# Mutating a minibinder against a P2-family phage tail tube protein

A phenylalanine, set on a β-strand with methionines nearby, marks the site examined here on the contractile tail tube protein of a P2-family phage. Charged residues border this nonpolar surface, and a 67-residue minibinder lies against it with two helices.

Target sequence: MKRRIGEVIQECNVYIDGQGYLGVVRNLKLPDIEQEMIETKGVLSANYGSGVLKPLEISFKLSVVDPVLYAAFFHTTYSTIKAPILFRESVHQGGDNHGISAEIMGEFISLNESDHESGKEVEVEVKMAVHFYMQRRNKIPIITYDHKNTILMINGIDLMSGVRSNLTI

Starting binder: MKKLLRKFVKFFDKHGEELNEEDQEITGDFFFAVRMEKLTEESKKIILELFKKYPKYYKEMKEELNQ

Backbone model:
Amino acid sequence: MKRRIGEVIQECNVYIDGQGYLGVVRNLKLPDIEQEMIETKGVLSANYGSGVLKPLEISFKLSVVDPVLYAAFFHTTYSTIKAPILFRESVHQGGDNHGISAEIMGEFISLNESDHESGKEVEVEVKMAVHFYMQRRNKIPIITYDHKNTILMINGIDLMSGVRSNLTI
Amino acid sequence: MKKLLRKFVKFFDKHGEELNEEDQEITGDFFFAVRMEKLTEESKKIILELFKKYPKYYKEMKEELNQ
């Protein structure tokens, strides 16, 4: 058995309203896919899957305070028109590079600025509730999530087909 | 969900696992374009070329794309 080589994120970029933030993306936490669990109680306790997913969220940090960020917040919270947010990452593994991308639509939860200190970078943290999420690796969709249309596709498998069939949607 | 997206999802439910990487990219691009209501004539042409491999779906999808 040969040793597996880990992946290293080389660089991350985000586009918000067509504005790119290359060089100032400090952290990106892509949405987790988590199921709500039900605990059985008794002499022995265990957790079982409920078949219901937890709400998806994304967070990211930028080292600039840009009016476009505040405009995007108002557009997602107070506007009926929402543009997707686009993430692009370059990944290194074993001497080769590949890409990860994410396309996100949803609603703004919070925009938090760090304390402003002389000699230190400003840090702006954005958190969003996710309603649409497509993650690709080397352009291949590996996750497609659309809450409005009851869609969850992972690695080419439609996990919501039975649910939609039962609901006649 | 529009008729077009619903029919595409039914196709994908049946055939999605067997698509090669090029076709998976094409279907992803198509799904995104439909969801964002940015489906162009070029996008329609690309997805219809894919559906020529699946004659059962070709006629139906062509009709939906022309609406």

All structures and effects on binding come from computational prediction and are best read as informed guesses, since nothing was measured. Each step mutates the incumbent, the best design so far, and is judged against it. Mutated residues always belong to the binder.

## Step 1: L5F+V9E+F31W

In helix 1, L5 touches target N149, and V9 touches target I151 and M153. In helix 2, F31 rests on target F132, M134, T144 and I151. The triple mutant is predicted to bind worse and has no reliable pose. Added bulk or a charge against nonpolar residues could be responsible, but the mutations cannot be separated.

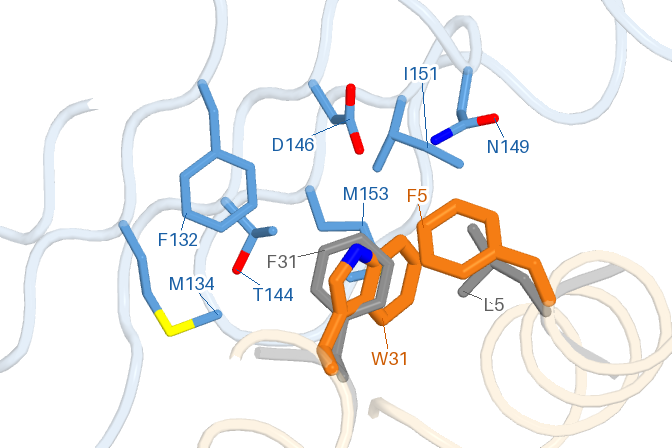
F31W and L5F near target F132, M134, N149 and I151, with old side chains in gray, new ones in orange and target residues in blue. Throughout, dashed lines are the polar contacts of just the one model drawn; only those that persist from model to model count as bonds in the text.

## Step 2: Q24N

Q24, in helix 2, lies against target I140. Shortening it to asparagine is expected to reduce affinity, and the complex is no longer modelled with confidence. The shorter polar side chain may cover the isoleucine less well.

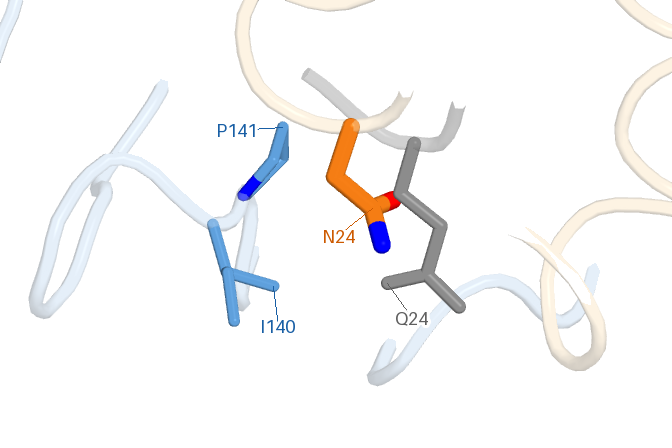
Q24N beside target I140 and P141.

## Step 3: D13H

D13, in helix 1, hydrogen-bonds to target S161 but also presses against target D158, a like charge. Predicted affinity falls with histidine, and no dependable pose emerges. Removing the negative charge is evidently not enough, perhaps because the ring is too large here.

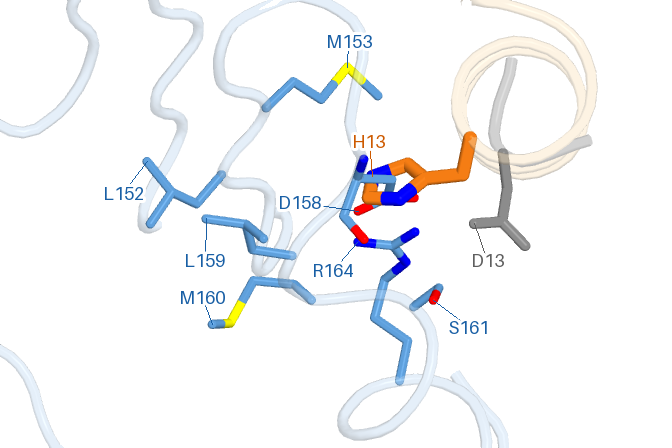
D13H, laid onto the earlier pose, near target D158, S161 and R164.

## Step 4: G28V

G28, in helix 2, forms a hydrogen bond through its backbone to target R136. The valine variant is predicted to bind far worse, and its placement is uncertain. Glycine probably lets the helix approach the target more closely than a branched side chain allows.

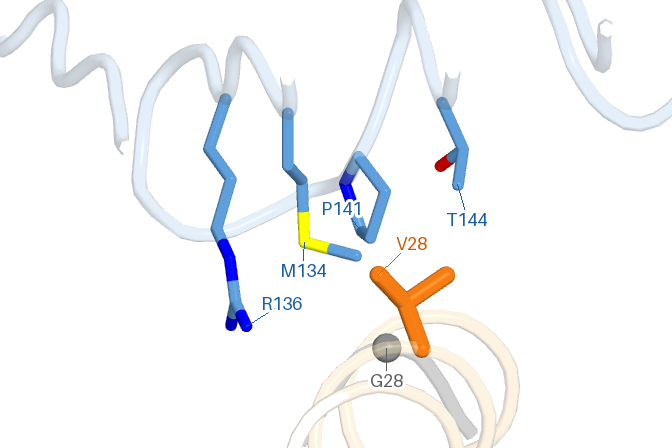
G28V, laid onto the earlier pose, facing target M134, R136, P141 and T144.

## Step 5: G28D

Aspartate replaces the same glycine, placing an acid near its partner, target R136. Predicted affinity falls sharply, again without a trustworthy pose. That both a nonpolar and a charged replacement fare so poorly suggests a lack of room.

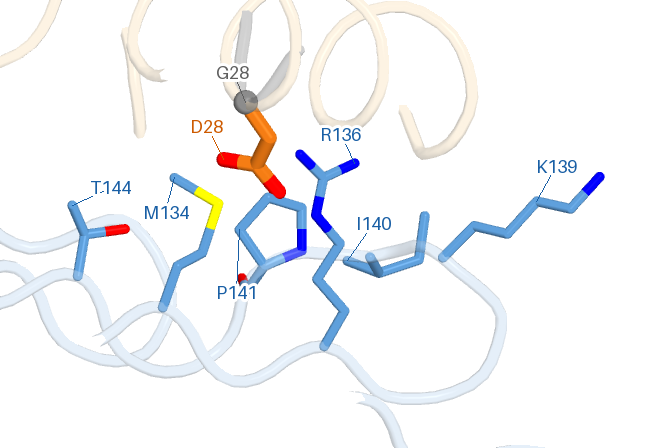
G28D, laid onto the earlier pose, near target M134, R136 and P141.

## Step 6: D13S

Serine replaces the aspartate that touches target D158 and hydrogen-bonds to target S161. The mutation is expected to enhance affinity, and the variant becomes the incumbent. S13 gives up the bond to S161 and forms one with D158. A small hydroxyl side chain likely turns repulsion into attraction without the bulk of histidine.

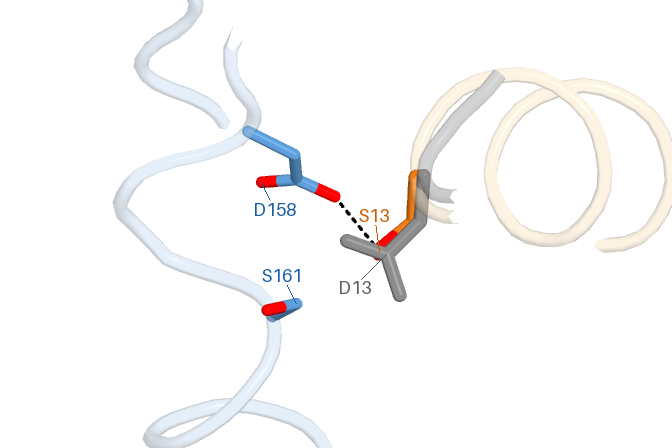
D13S beside target D158 and S161.

## Step 7: R6Y

R6, in helix 1, has no consistent contact with the target. With tyrosine there, the design is predicted to bind worse. Y6 hydrogen-bonds to the backbone of target N149 and touches target N149, I151, R164 and I169, while binder V9 gains contact with I151. However, binder L5 leaves N149 and binder S13 loses its hold on target D158, so the new contacts may come at the expense of more useful ones.

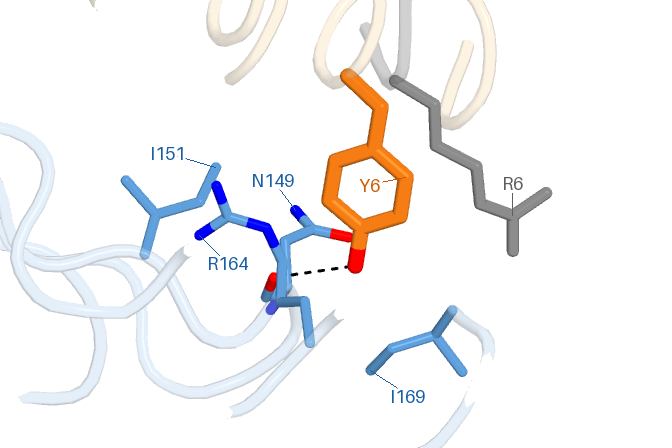
R6Y among target N149, I151, R164 and I169.

## Step 8: V9A

In the incumbent, V9 sits against target M153. Trimming it to alanine lowers predicted affinity. A9 only grazes target M153, D158 and R164, and binder L5 loses target N149. A methyl group is probably too small to seat helix 1 on this surface.

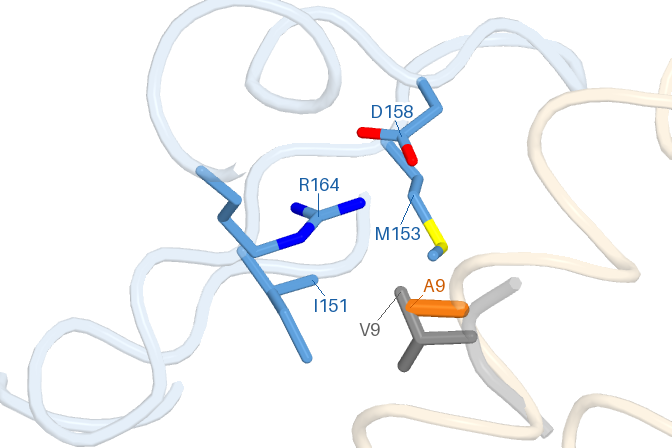
V9A near target I151, M153, D158 and R164.

## Step 9: F12K

F12, in helix 1, covers target M153 and G156. Lysine is expected to reduce affinity greatly, and no convincing pose is found. A plausible cause is the cost of placing a charge against methionine and a loop backbone.

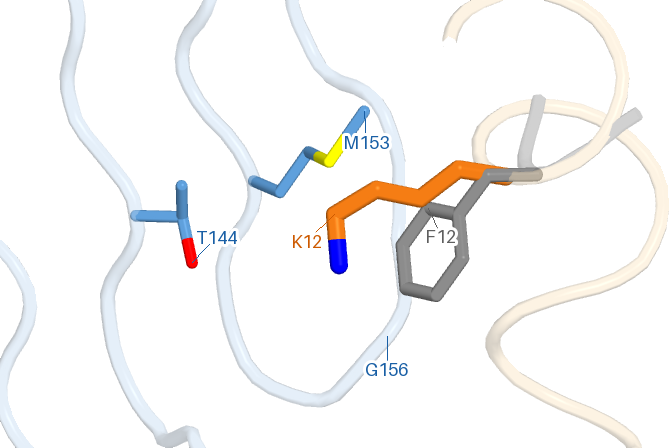
F12K, laid onto the earlier pose, near target T144, M153 and G156.

## Step 10: R35Y

R35, in helix 2, lies on target F132 and forms a salt bridge with target D146. The tyrosine variant is predicted to bind better and takes over as incumbent. Y35 keeps contact with both residues, adds target M105, and hydrogen-bonds through its backbone to target K82. An aromatic ring on this partly nonpolar patch seems to be worth more than the salt bridge.

Neighboring contacts shift as well. Binder L5 and V9 gain target I151 and binder M36 gains target K82, while V9 loses target M153 and binder F31 loses F132 and I151.

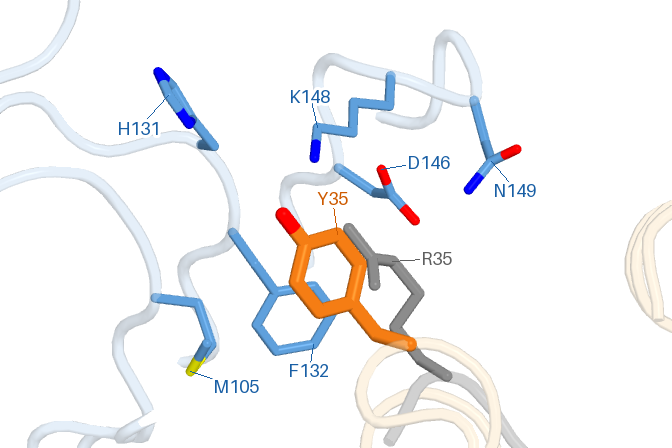
R35Y beside target M105, F132, D146 and K148.

## Step 11: R6Y

Tyrosine is now placed at position 6 in the design carrying S13 and Y35, where R6 just brushes target I169. Predicted affinity falls. Y6 again bonds to the backbone of target N149 and touches target N149, R164 and I169. Nothing is lost elsewhere this time, so the contacts do not explain the result, and the trade-off seen in step 7 cannot be the whole cause.

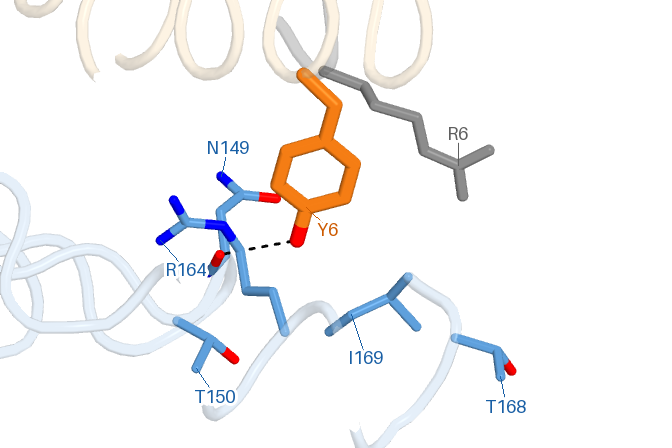
R6Y near target N149, R164 and I169.

## Step 12: F12Q+Q24L+E37D

F12 rests on target M153 and G156, Q24 touches target I140, and E37, in a binder loop, forms a salt bridge with target K82. Together the mutations are expected to enhance affinity, and all three pass into the incumbent.

Q12 stays on M153 and hydrogen-bonds to the backbone of G156. L24 spans I140 and target P141, whereas D37 hardly reaches K82. Binder F31 also picks up target I151 and M153. The new hydrogen bond and the wider nonpolar contact are both plausible contributors, but no mutation can be credited alone.

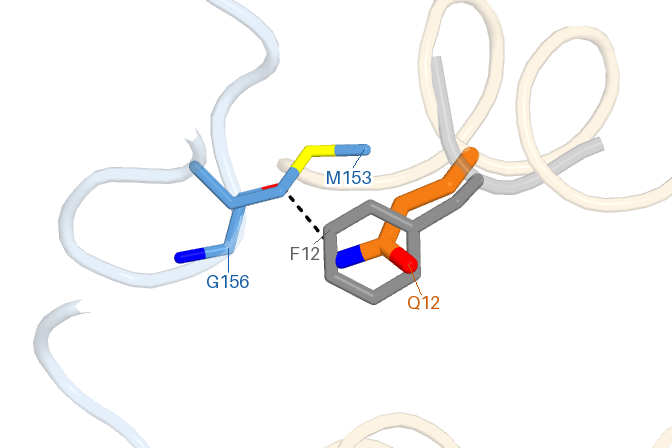
F12Q beside target M153 and G156.

## Step 13: L24F

L24 lies across target I140 and P141. With phenylalanine in its place, the design is predicted to bind much worse. The binder adopts a different pose, in which F24 meets target R136 and K139. The rigid ring may not fit where leucine does.

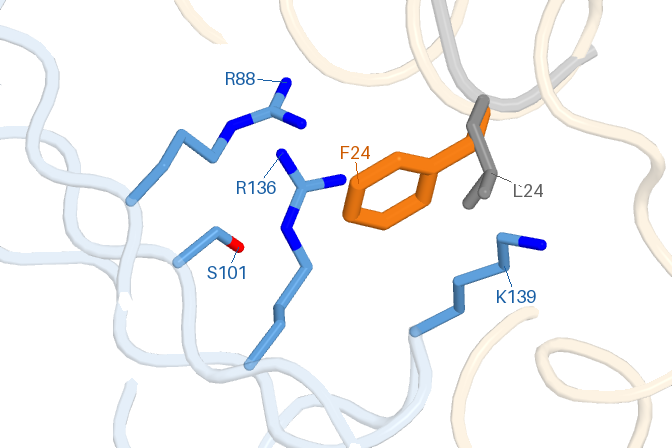
L24F near target R136 and K139, with the old binder laid onto the new pose.

## Step 14: R6Y

In the incumbent from step 12, R6 has no steady partner on the target. Substituting tyrosine brings a large drop in predicted affinity. Y6 makes the same contacts as in step 11, and binder Q12 loses its hydrogen bond to target G156. That loss may deepen a penalty present in every background tested.

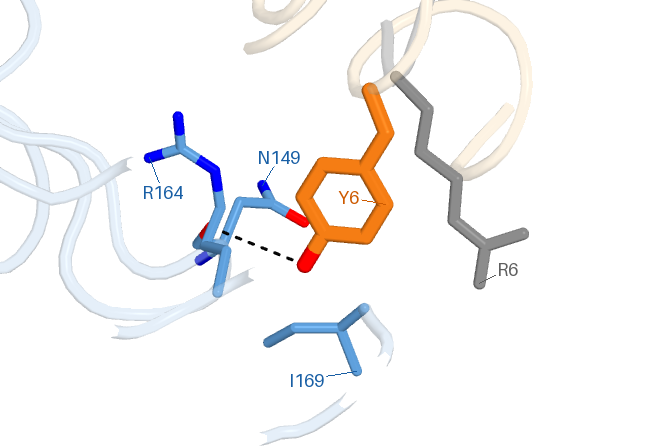
R6Y against target N149, R164 and I169.

## Step 15: V9A+F31Y+Y35K

V9 touches target I151, and F31 touches target T144, I151 and M153. Y35 covers target M105, F132, D146 and K148, with a backbone bond to target K82. The combination is expected to reduce affinity severely.

A9 keeps I151, Y31 hydrogen-bonds to D146, and K35 forms a salt bridge with D146 but lacks the bond to K82. Binder R6 gains target N149 and I169. Meanwhile, L5 leaves I151, and Q12 and S13 lose their hydrogen bonds to target G156 and D158. The new polar contacts apparently fail to offset a loosened helix 1, though the blame cannot be divided among the mutations.

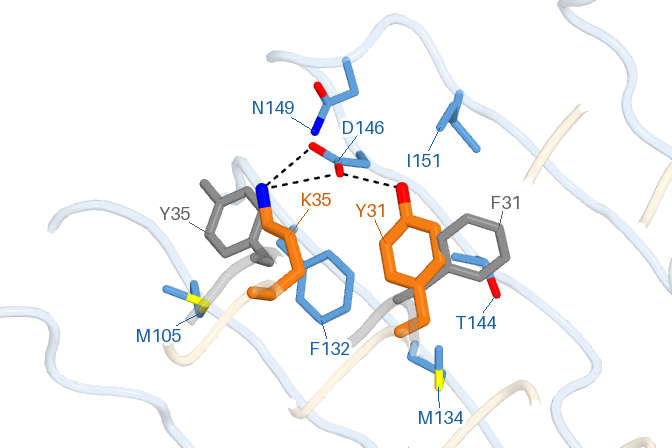
F31Y and Y35K near target M105, F132, M134 and D146.

## Step 16: K2R

K2, at the start of helix 1, makes no lasting target contact. The arginine variant is predicted to bind worse. R2 keeps the charge and only skims target N149, leaving no clear structural explanation.

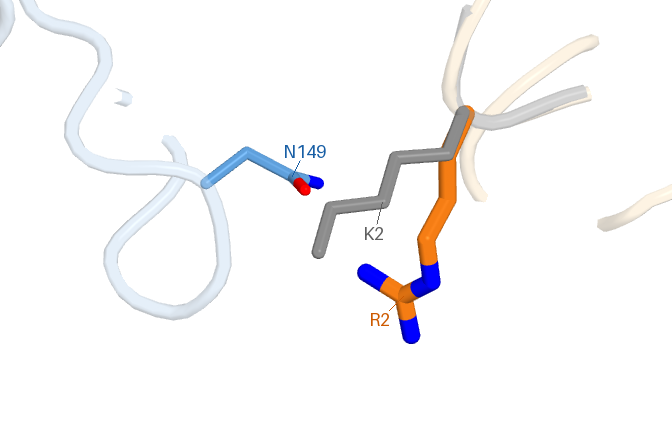
K2R near target N149.

## Step 17: L24H

Histidine replaces the leucine that covers target I140 and P141. Predicted affinity falls steeply. The pose changes, with H24 hydrogen-bonding to target R136 and touching target K139. As with phenylalanine, a ring here seems incompatible with the incumbent's arrangement.

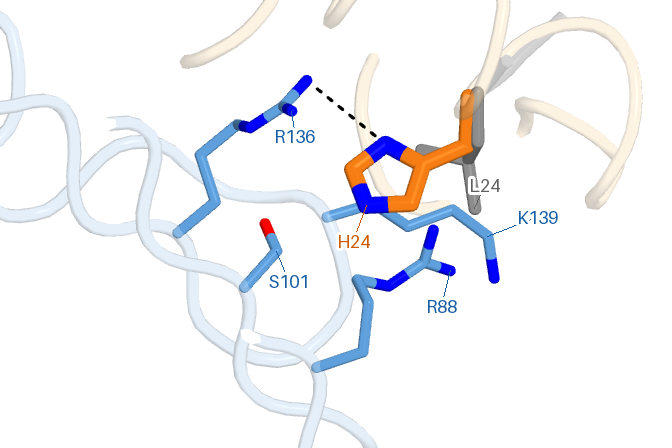
L24H near target R136 and K139, with the old binder laid onto the new pose.

## Step 18: R6Y+V9A+F31Y

R6 has no stable contact, V9 touches target I151, and F31 rests on target T144, I151 and M153. This variant is predicted to bind far worse. Y6 again engages target N149, I151, R164 and I169, and Y31 adds target F132 and M134 and a hydrogen bond to target D146. However, A9 moves from I151 to target D158, binder L5 loses N149 and I151, and binder Q12 loses its bond to target G156. R6Y and V9A each lowered predicted affinity alone, so the effect of F31Y remains unresolved.

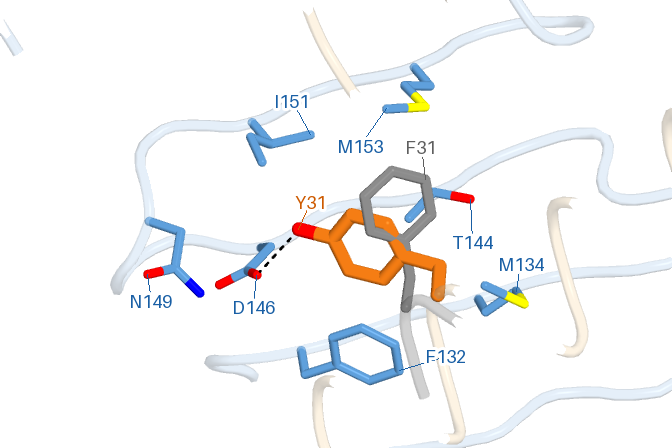
F31Y among target F132, M134, D146 and I151.

## The final design

The best design is the incumbent from step 12, carrying F12Q+D13S+Q24L+R35Y+E37D. It is predicted to bind far better than the starting binder, and its interface is modelled with confidence.

Final sequence: MKKLLRKFVKFQSKHGEELNEEDLEITGDFFFAVYMDKLTEESKKIILELFKKYPKYYKEMKEELNQ

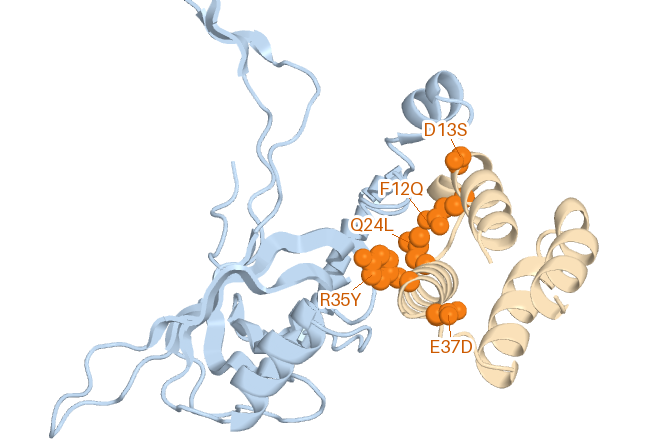
The final complex, with the target in pale blue, the binder in pale orange and side chains that differ from the start as orange spheres.

## What this target wants from a binder

The predictions favor a nonpolar core. Binder L5, V9 and F31 gather around target I151, while F32, Y35 and M36 cover target P84, M105 and F132. Tyrosine is preferred to arginine at position 35, and valine to alanine at position 9. Binder D29 supplies a salt bridge to target R136.

At the edge, the predictions favor a small, neutral hydrogen-bond donor at position 13, facing target D158. Glutamine at 12 and leucine at 24 suit target G156 and I140 respectively, although their benefit is seen only in combination. Position 28 is best left as glycine.

The modelled results argue against lysine at 12, aspartate or histidine at 13, rings or asparagine at 24, arginine at 2 and tyrosine at 6. The last of these shows that additional contacts need not raise predicted affinity.